Reshaping a nanobody against a NUDIX hydrolase

The site on this NUDIX hydrolase from Chloroflexota posed a problem of mixed chemistry. Its strands and loops placed aliphatic and aromatic side chains close to charged and polar ones, so a binder had to cover greasy surface while finding partners for any polar groups it cut off from water. All structures here were modelled, and every effect on binding should be read as a prediction drawn from them, not a measurement.

Target sequence: MNPKSDQRIDDQERYLVVPRTLVFLFDEQDRVLLLKGAENKIRWAGLYNGIGGHVERGEDIIDAAYRELQEEAGISDVDLYFCCQITIDVSEQVGVMIFVFKGDCLNHKFTESPEGTLSWVHLDEIKSKPVVEDLPVLIPLIKAHKPTSPIIVGKYRYNKNGDLETLFR

Starting nanobody sequence: QVQLVETGGGLVQAGGSLRLSCATSGFFRYVEAMGWYRQAPGKERELVASITRDGATRYADSVKGRFTISRDNAKNTISLEMNSLKPDDTAVYYCNIAWRWTGGFSNWGQGTQVTVSS

Predicted starting complex, target first:
């Protein structure tokens, strides 16, 4: 028996997920570090977004979170902790699992990302900036999370009207 | 599998036309924006054209007036109509997407080769 067939890893009916990380850094002035995509680059849409990316072969989610933070912002001197996992069903057979990390950053230094422009955005300004759709709901939850709190579990879906529904518990 | 499948490439003489297509597996409700990119040998991959969920389009200066991006929500496809092709347009063309949620990045497809002979 083929080990892949026995575990049904290559079976088209098995639900598969793409693992991704997302990193939010907060400072002492209630600002969060966000990345605004460049119009001519891969994150183009002109929207503020988080720092993150795919988990690569050979990495765990912690490895990936630190790697993405270093690659996109040049930051390596913060402690990250895992606080939230979000599941998004993209199709009947494929989804995305996002592993969200939080950190406090007192050193406001960063290097510019090839993906876009980094900036510290005050939490009160999130709703007034061009942000990806879930940020206004997600950021307050992550900001309020403490290391001793239970892991937040989230699920996203879009209803028949095209509205984003976010469920957290 | 979350996949983007590019088709429509080929060999064409300068001044000719091609239409590229990128099929998605019903993703459009989750997509904020889509784009076509190209990579010529020895060069970096560059954005050629993009279209947002609301229909706004953007083009690289080198293709303005010659290329047209469009989307078909019923078929879950995006297309790039390429007219007045030049040898400098020779490249592998890729489609890609930006997701509607935080940290959403797209996967690259395998691409489709476009070759423009002089």

Residues were numbered sequentially along each chain, not by an antibody scheme. In the starting model, the nanobody's CDR3 loop made most of the contacts, with help from CDR1, CDR2 and the framework. Each new design was made from the best one so far, called the working design.

1. Against the target, the Y30W and W101H design was predicted to perform worse than the starting nanobody. In CDR1, Tyr30 had hydrogen-bonded to the backbone of target Asp89, while Trp101 in CDR3 had rested against target Ile88, Val90, Val96 and Tyr156. A smaller, more polar histidine may have suited that hydrophobic patch poorly, but the design could not be placed reliably and neither substitution was tested alone.

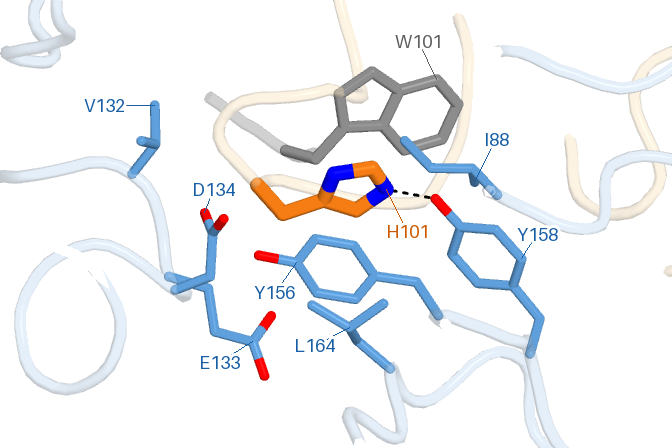
W101H is shown with the old side chain in gray, the new one in orange and target residues, including Ile88, Asp134 and Tyr156, in blue. Only one of the repeated predictions is pictured each time, with dashes for its possible hydrogen bonds; the discussion ignores those that don't recur across predictions.

2. The CDR1 substitutions Y30T and A33L compromised predicted affinity. Threonine lacked the ring that Tyr30 had laid against target Val90 and Tyr158, and leucine added bulk where Ala33 had only grazed target Ala45. No trustworthy pose emerged to show which mattered, and both were dropped.

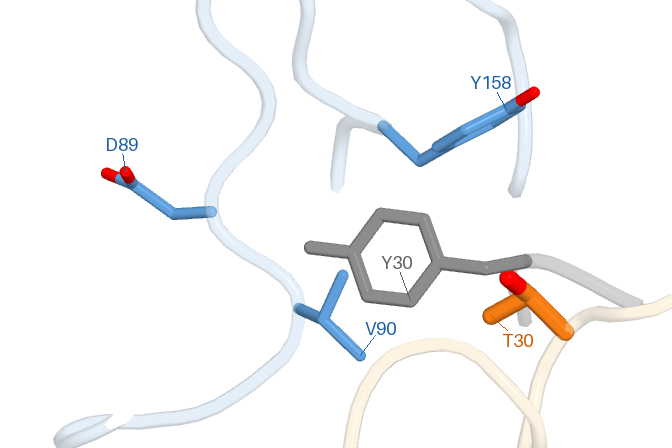
Y30T, laid onto the earlier design's pose, is shown with target Asp89, Val90 and Tyr158.

3. For W101Y with F105I, both in CDR3, computed affinity was lower than that of the working design. Tyrosine brought a hydroxyl to a position that had faced hydrophobic side chains. Isoleucine replaced the flat ring of Phe105, which had lain against target Arg20, Arg43, Gly52 and Gly53. Either could have spoiled the fit, though the new pose was too uncertain to interpret.

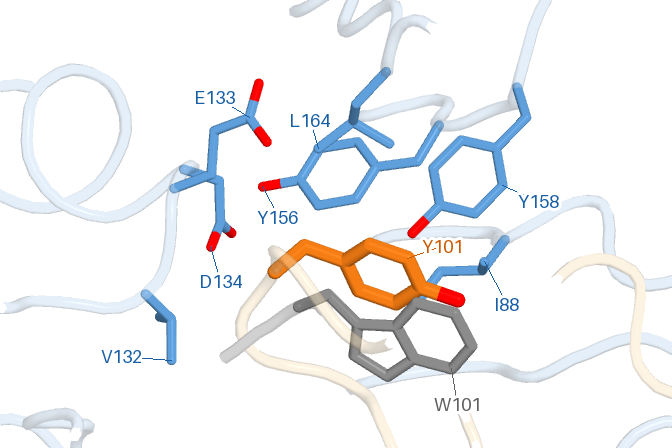
W101Y is shown near target Ile88, Asp134, Tyr156 and Tyr158.

4. The predicted affinity conferred by R29N and A56T exceeded that of the working design. In CDR1, Arg29 had leaned on target Tyr158, which Asn29 only brushed, and position 56 in CDR2 made no steady contact before or after. Elsewhere, binder Tyr30 gained packing against target Ile88, and binder Asn107 against target His54. The loops may have settled differently, since the substituted residues' own contacts did not explain the gain. Both substitutions were kept.

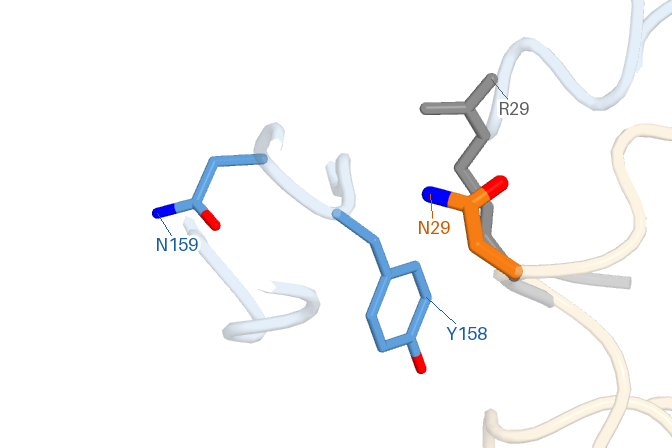
R29N is shown beside target Tyr158 and Asn159.

5. Against the target, the R58K and W101F design performed better in the model than the working design. Trp101 had been touching target Ile88, Val90 and Tyr156, and Phe101 reached Val96 and Ile98 as well. Binder Thr102 also gained a hydrogen bond to target Asn49, whereas Lys58 in CDR2 lost the arginine's bond to the backbone of target Glu39. A compact, wholly nonpolar ring plausibly fitted the hydrophobic strands better, although its contribution was not isolated. Both were carried forward.

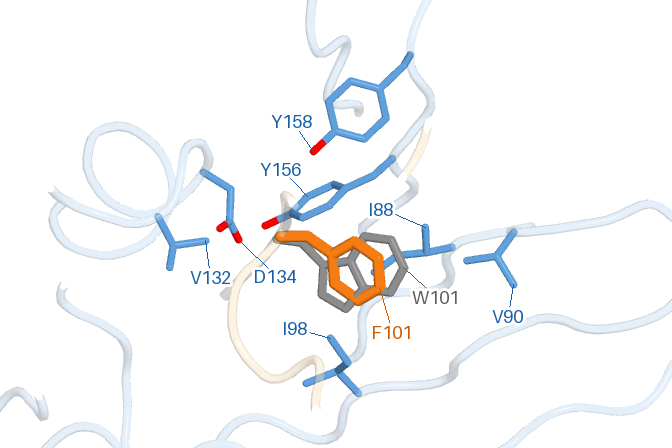
W101F is shown among target Ile88, Val90, Ile98 and Tyr156.

6. The G26A and R100K substitutions left predicted affinity about the same. Arg100 in CDR3 had formed a salt bridge and a backbone hydrogen bond with target Glu133, and had bonded to the backbone of target Gly162. Lysine kept the charge but retained only the packing against target Tyr158. Beside the new alanine in CDR1, Phe27 gained contacts with target Val90, Ser91 and Glu92. Gains and losses may have cancelled, and the working design stayed unchanged.

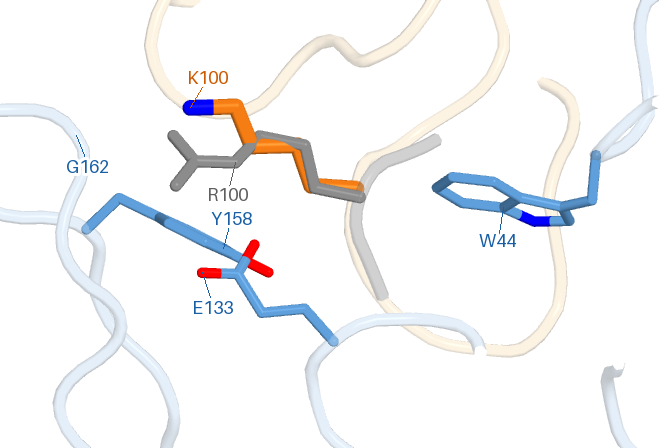
R100K is shown with target Trp44, Glu133, Tyr158 and Gly162.

7. For Y30V with T102S, computed affinity was similar to that of the working design. Val30 still touched target Val90 and Tyr158 but lost Ile88 and the bond to Asp89. In CDR3, Ser102 gave up threonine's packing against target Leu22 and Leu135 while adding a hydrogen bond to Asp134. Binder Phe27 again gained contacts, perhaps offsetting the losses. The pair was not adopted.

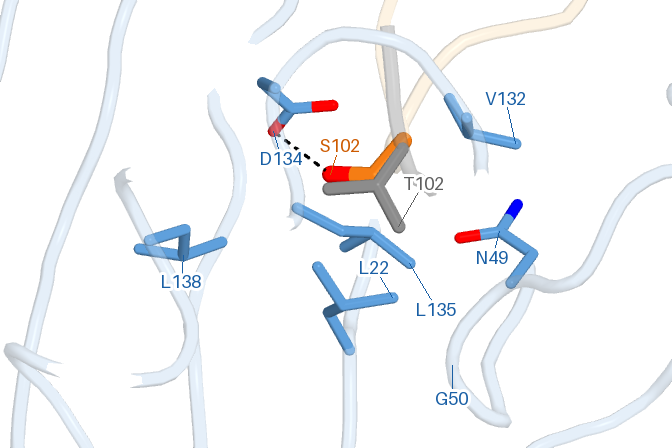
T102S is shown with target Leu22, Asn49, Asp134 and Leu135.

8. The modelled affinity conferred by F101M and G103T trailed that of the working design. Met101 lost target Val90, Val96 and Ile98, touching Asp134 and Tyr158 instead. Thr103, also in CDR3, reached target Ile98 but lacked glycine's backbone hydrogen bonds to target Arg20 and Asn49. Poorer hydrophobic coverage, a displaced backbone or both could have been responsible.

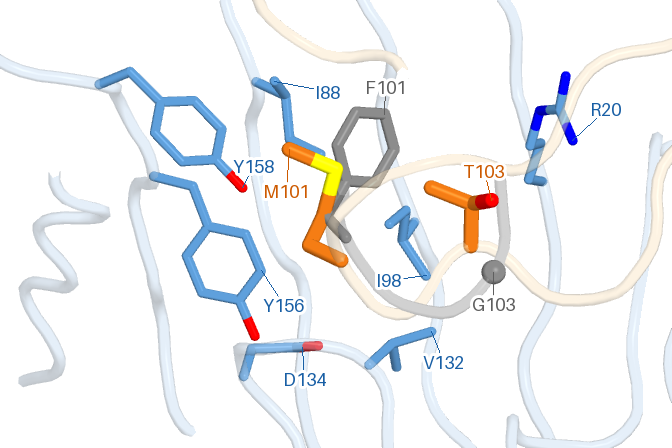
F101M and G103T are shown with target Arg20, Ile88, Ile98 and Tyr156.

9. Against the target, the I97F design was predicted to perform on par with the working design. Ile97, at the base of CDR3, had made only glancing contact with target Ile42, and phenylalanine did the same. Extra hydrophobic bulk apparently offered little there, and it was not kept.

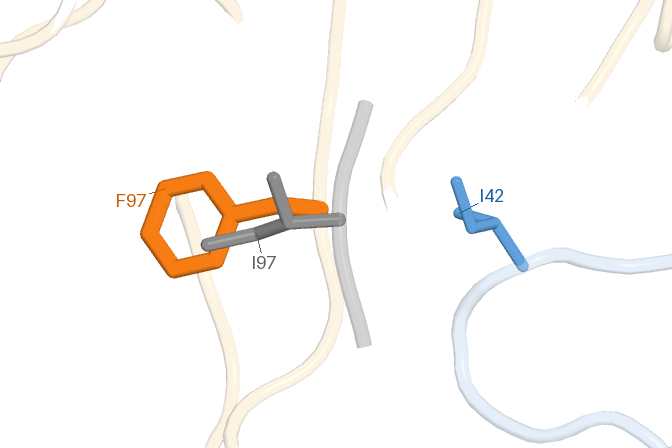
I97F is shown beside target Ile42.

10. Together, I97F and F101Y severely compromised predicted affinity, and no reliable pose was found. Because I97F alone had been neutral, the comparison pointed to F101Y. Tyrosine differed only by a hydroxyl, which probably paid the cost of leaving water without finding a partner around target Ile88, Val90, Val96 and Ile98.

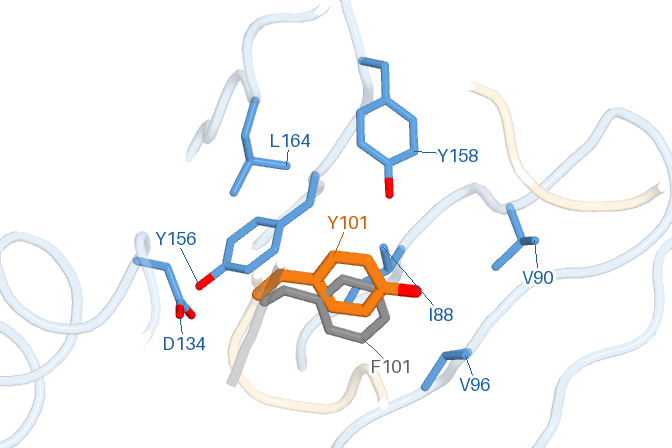
F101Y is shown with target Ile88, Val90, Val96 and Tyr156.

11. For G35D in CDR1 with S50N in CDR2, computed affinity was far lower than that of the working design. Gly35 had skimmed target Trp44, whereas Asp35 found no steady partner. Position 50 touched the same tryptophan before and after, and binder Thr102 lost its bond to target Asn49. An unpaired charge near the interface may have been costly, but the contacts did not account for so large a drop.

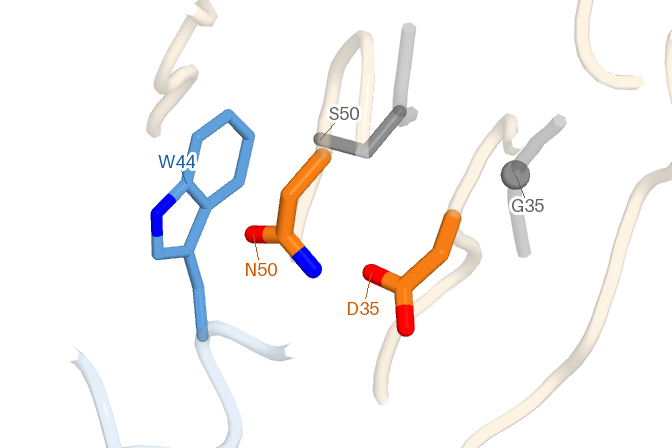
S50N and G35D are shown with target Trp44.

12. The predicted affinity conferred by G26A alone exceeded that of the working design. Ala26 itself only brushed target Val90 and Ser91. Its neighbor Phe27, however, gained a backbone-to-backbone hydrogen bond with target Val90 and packing against Ser91 and Glu92, while binder Tyr30 lost its bond to target Asp89. Alanine, being less flexible than glycine, may have steadied CDR1 against this target loop. G26A was kept, and its result implied that R100K had cancelled the benefit in design 6.

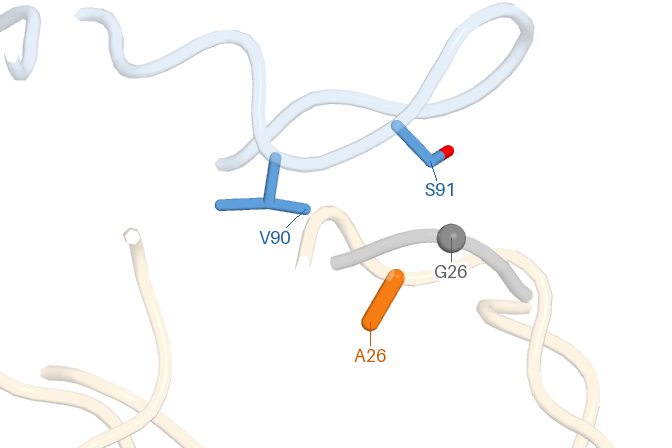
G26A is shown beside target Val90 and Ser91.

13. Against the target, the G103R and F105Q design was predicted to perform worse than the working design. Arg103 lost glycine's backbone bond to target Arg20 but gained a salt bridge with Glu72 and a bond to the backbone of Gly50. Gln105 scarcely touched the target, where Phe105 had covered Val18, Arg20, His54 and Val96. Binder Phe101 and Thr102 also lost contacts, suggesting that the new salt bridge could not repay the disruption along the loop.

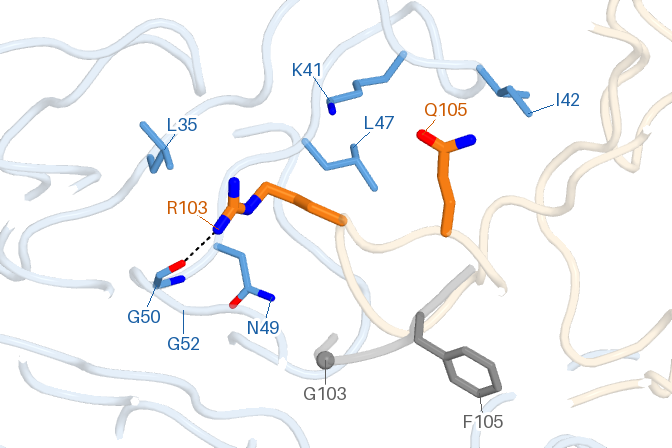
G103R and F105Q are shown with target Leu35, Ile42, Asn49 and Gly50, with the old binder laid onto the new pose.

14. The CDR3 substitutions W99Y and T102S boosted predicted affinity. Tyr99 kept tryptophan's contact with target Val90 and added a backbone hydrogen bond to target Trp44. Ser102 preserved threonine's contacts with target Leu22, Leu135 and Asp134 and added a backbone bond to Asn49. Binder Phe105 shifted from target Val18 and Val96 toward Trp44 and Gly53. Smaller side chains may have let the backbone seat more closely, though neither could be credited separately. Both entered the working design.

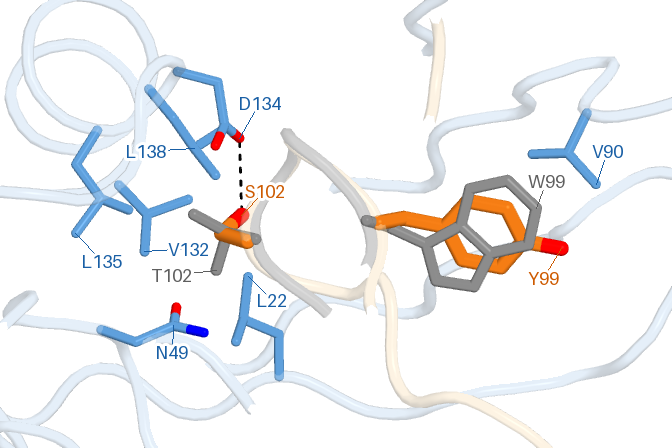
T102S and W99Y are shown with target Leu22, Asn49, Val90 and Asp134.

15. For A33V with G103L, computed affinity was far lower than that of the working design. Ala33 had lightly touched target Ile42, and Gly103 had lain just within reach of target Arg20, Leu22, Val96 and Ile98. Such light contacts need not have meant spare room. Crowding was a plausible cause, but there was no dependable pose to confirm it.

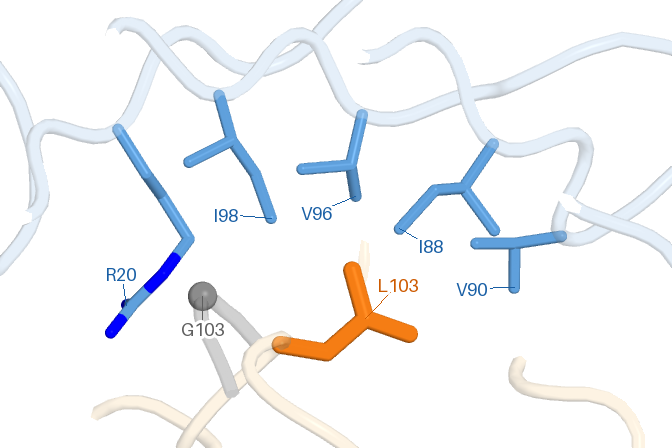
G103L is shown with target Arg20, Ile88, Val96 and Ile98.

16. The modelled affinity conferred by Y30F and S102V fell far behind that of the working design. Phe30 kept the ring's packing but lost tyrosine's hydrogen bond to the backbone of target Tyr158. Val102 packed more widely than serine, yet lost the side-chain bond to target Asp134 and the backbone bond to Asn49. Each substitution removed a hydroxyl, and added packing apparently could not make up for the polar groups left without partners.

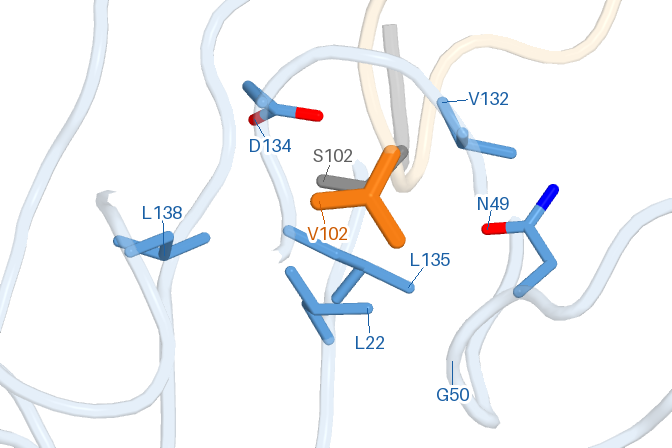
S102V is shown with target Leu22, Asn49, Val132, Asp134 and Leu135.

The best overall was design 14, which carried G26A, R29N, A56T, R58K, W99Y, W101F and T102S. It was predicted to bind far better than the starting nanobody, and its interface was modelled with confidence.

Final nanobody sequence: QVQLVETGGGLVQAGGSLRLSCATSAFFNYVEAMGWYRQAPGKERELVASITRDGTTKYADSVKGRFTISRDNAKNTISLEMNSLKPDDTAVYYCNIAYRFSGGFSNWGQGTQVTVSS

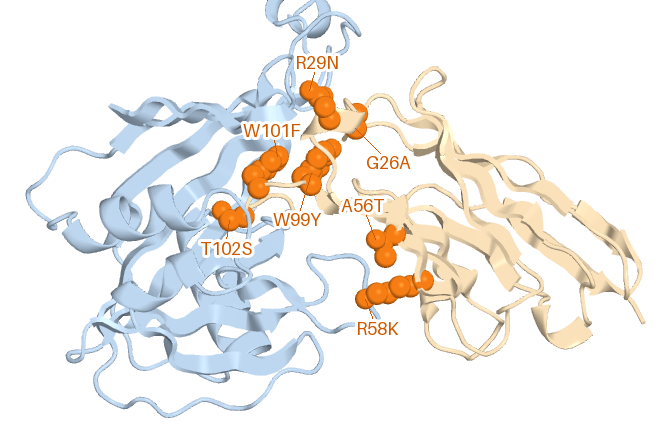
The whole final complex is shown with the target in pale blue, the binder in pale orange and the side chains that differ from the start as orange spheres.

The predictions favored a binder whose CDR3 matched the site's chemistry residue by residue. Arginine at 100 paired with target Glu133 and reached the Gly162 backbone, phenylalanine at 101 covered the hydrophobic patch around target Ile88, and a small hydroxyl side chain at 102 bonded to target Asp134. The favored loop also had tyrosine at 99, glycine at 103 and a flat aromatic ring at 105. In CDR1, the models preferred alanine at 26, with Phe27 lying along target Val90 to Glu92 and Tyr30 against target Tyr158. At the edge, binder Tyr37 and Leu47 covered target Ile42, and binder Lys58 ended up paired with target Glu39.

The predictions argued most directly against lysine at binder position 100 and a ring hydroxyl at 101. On the weaker evidence of paired substitutions, they also discouraged histidine or methionine at 101, added bulk at 33 or 103, loss of the ring at 105, aspartate at 35 with asparagine at 50, and removal of the hydroxyls at 30 and 102 together.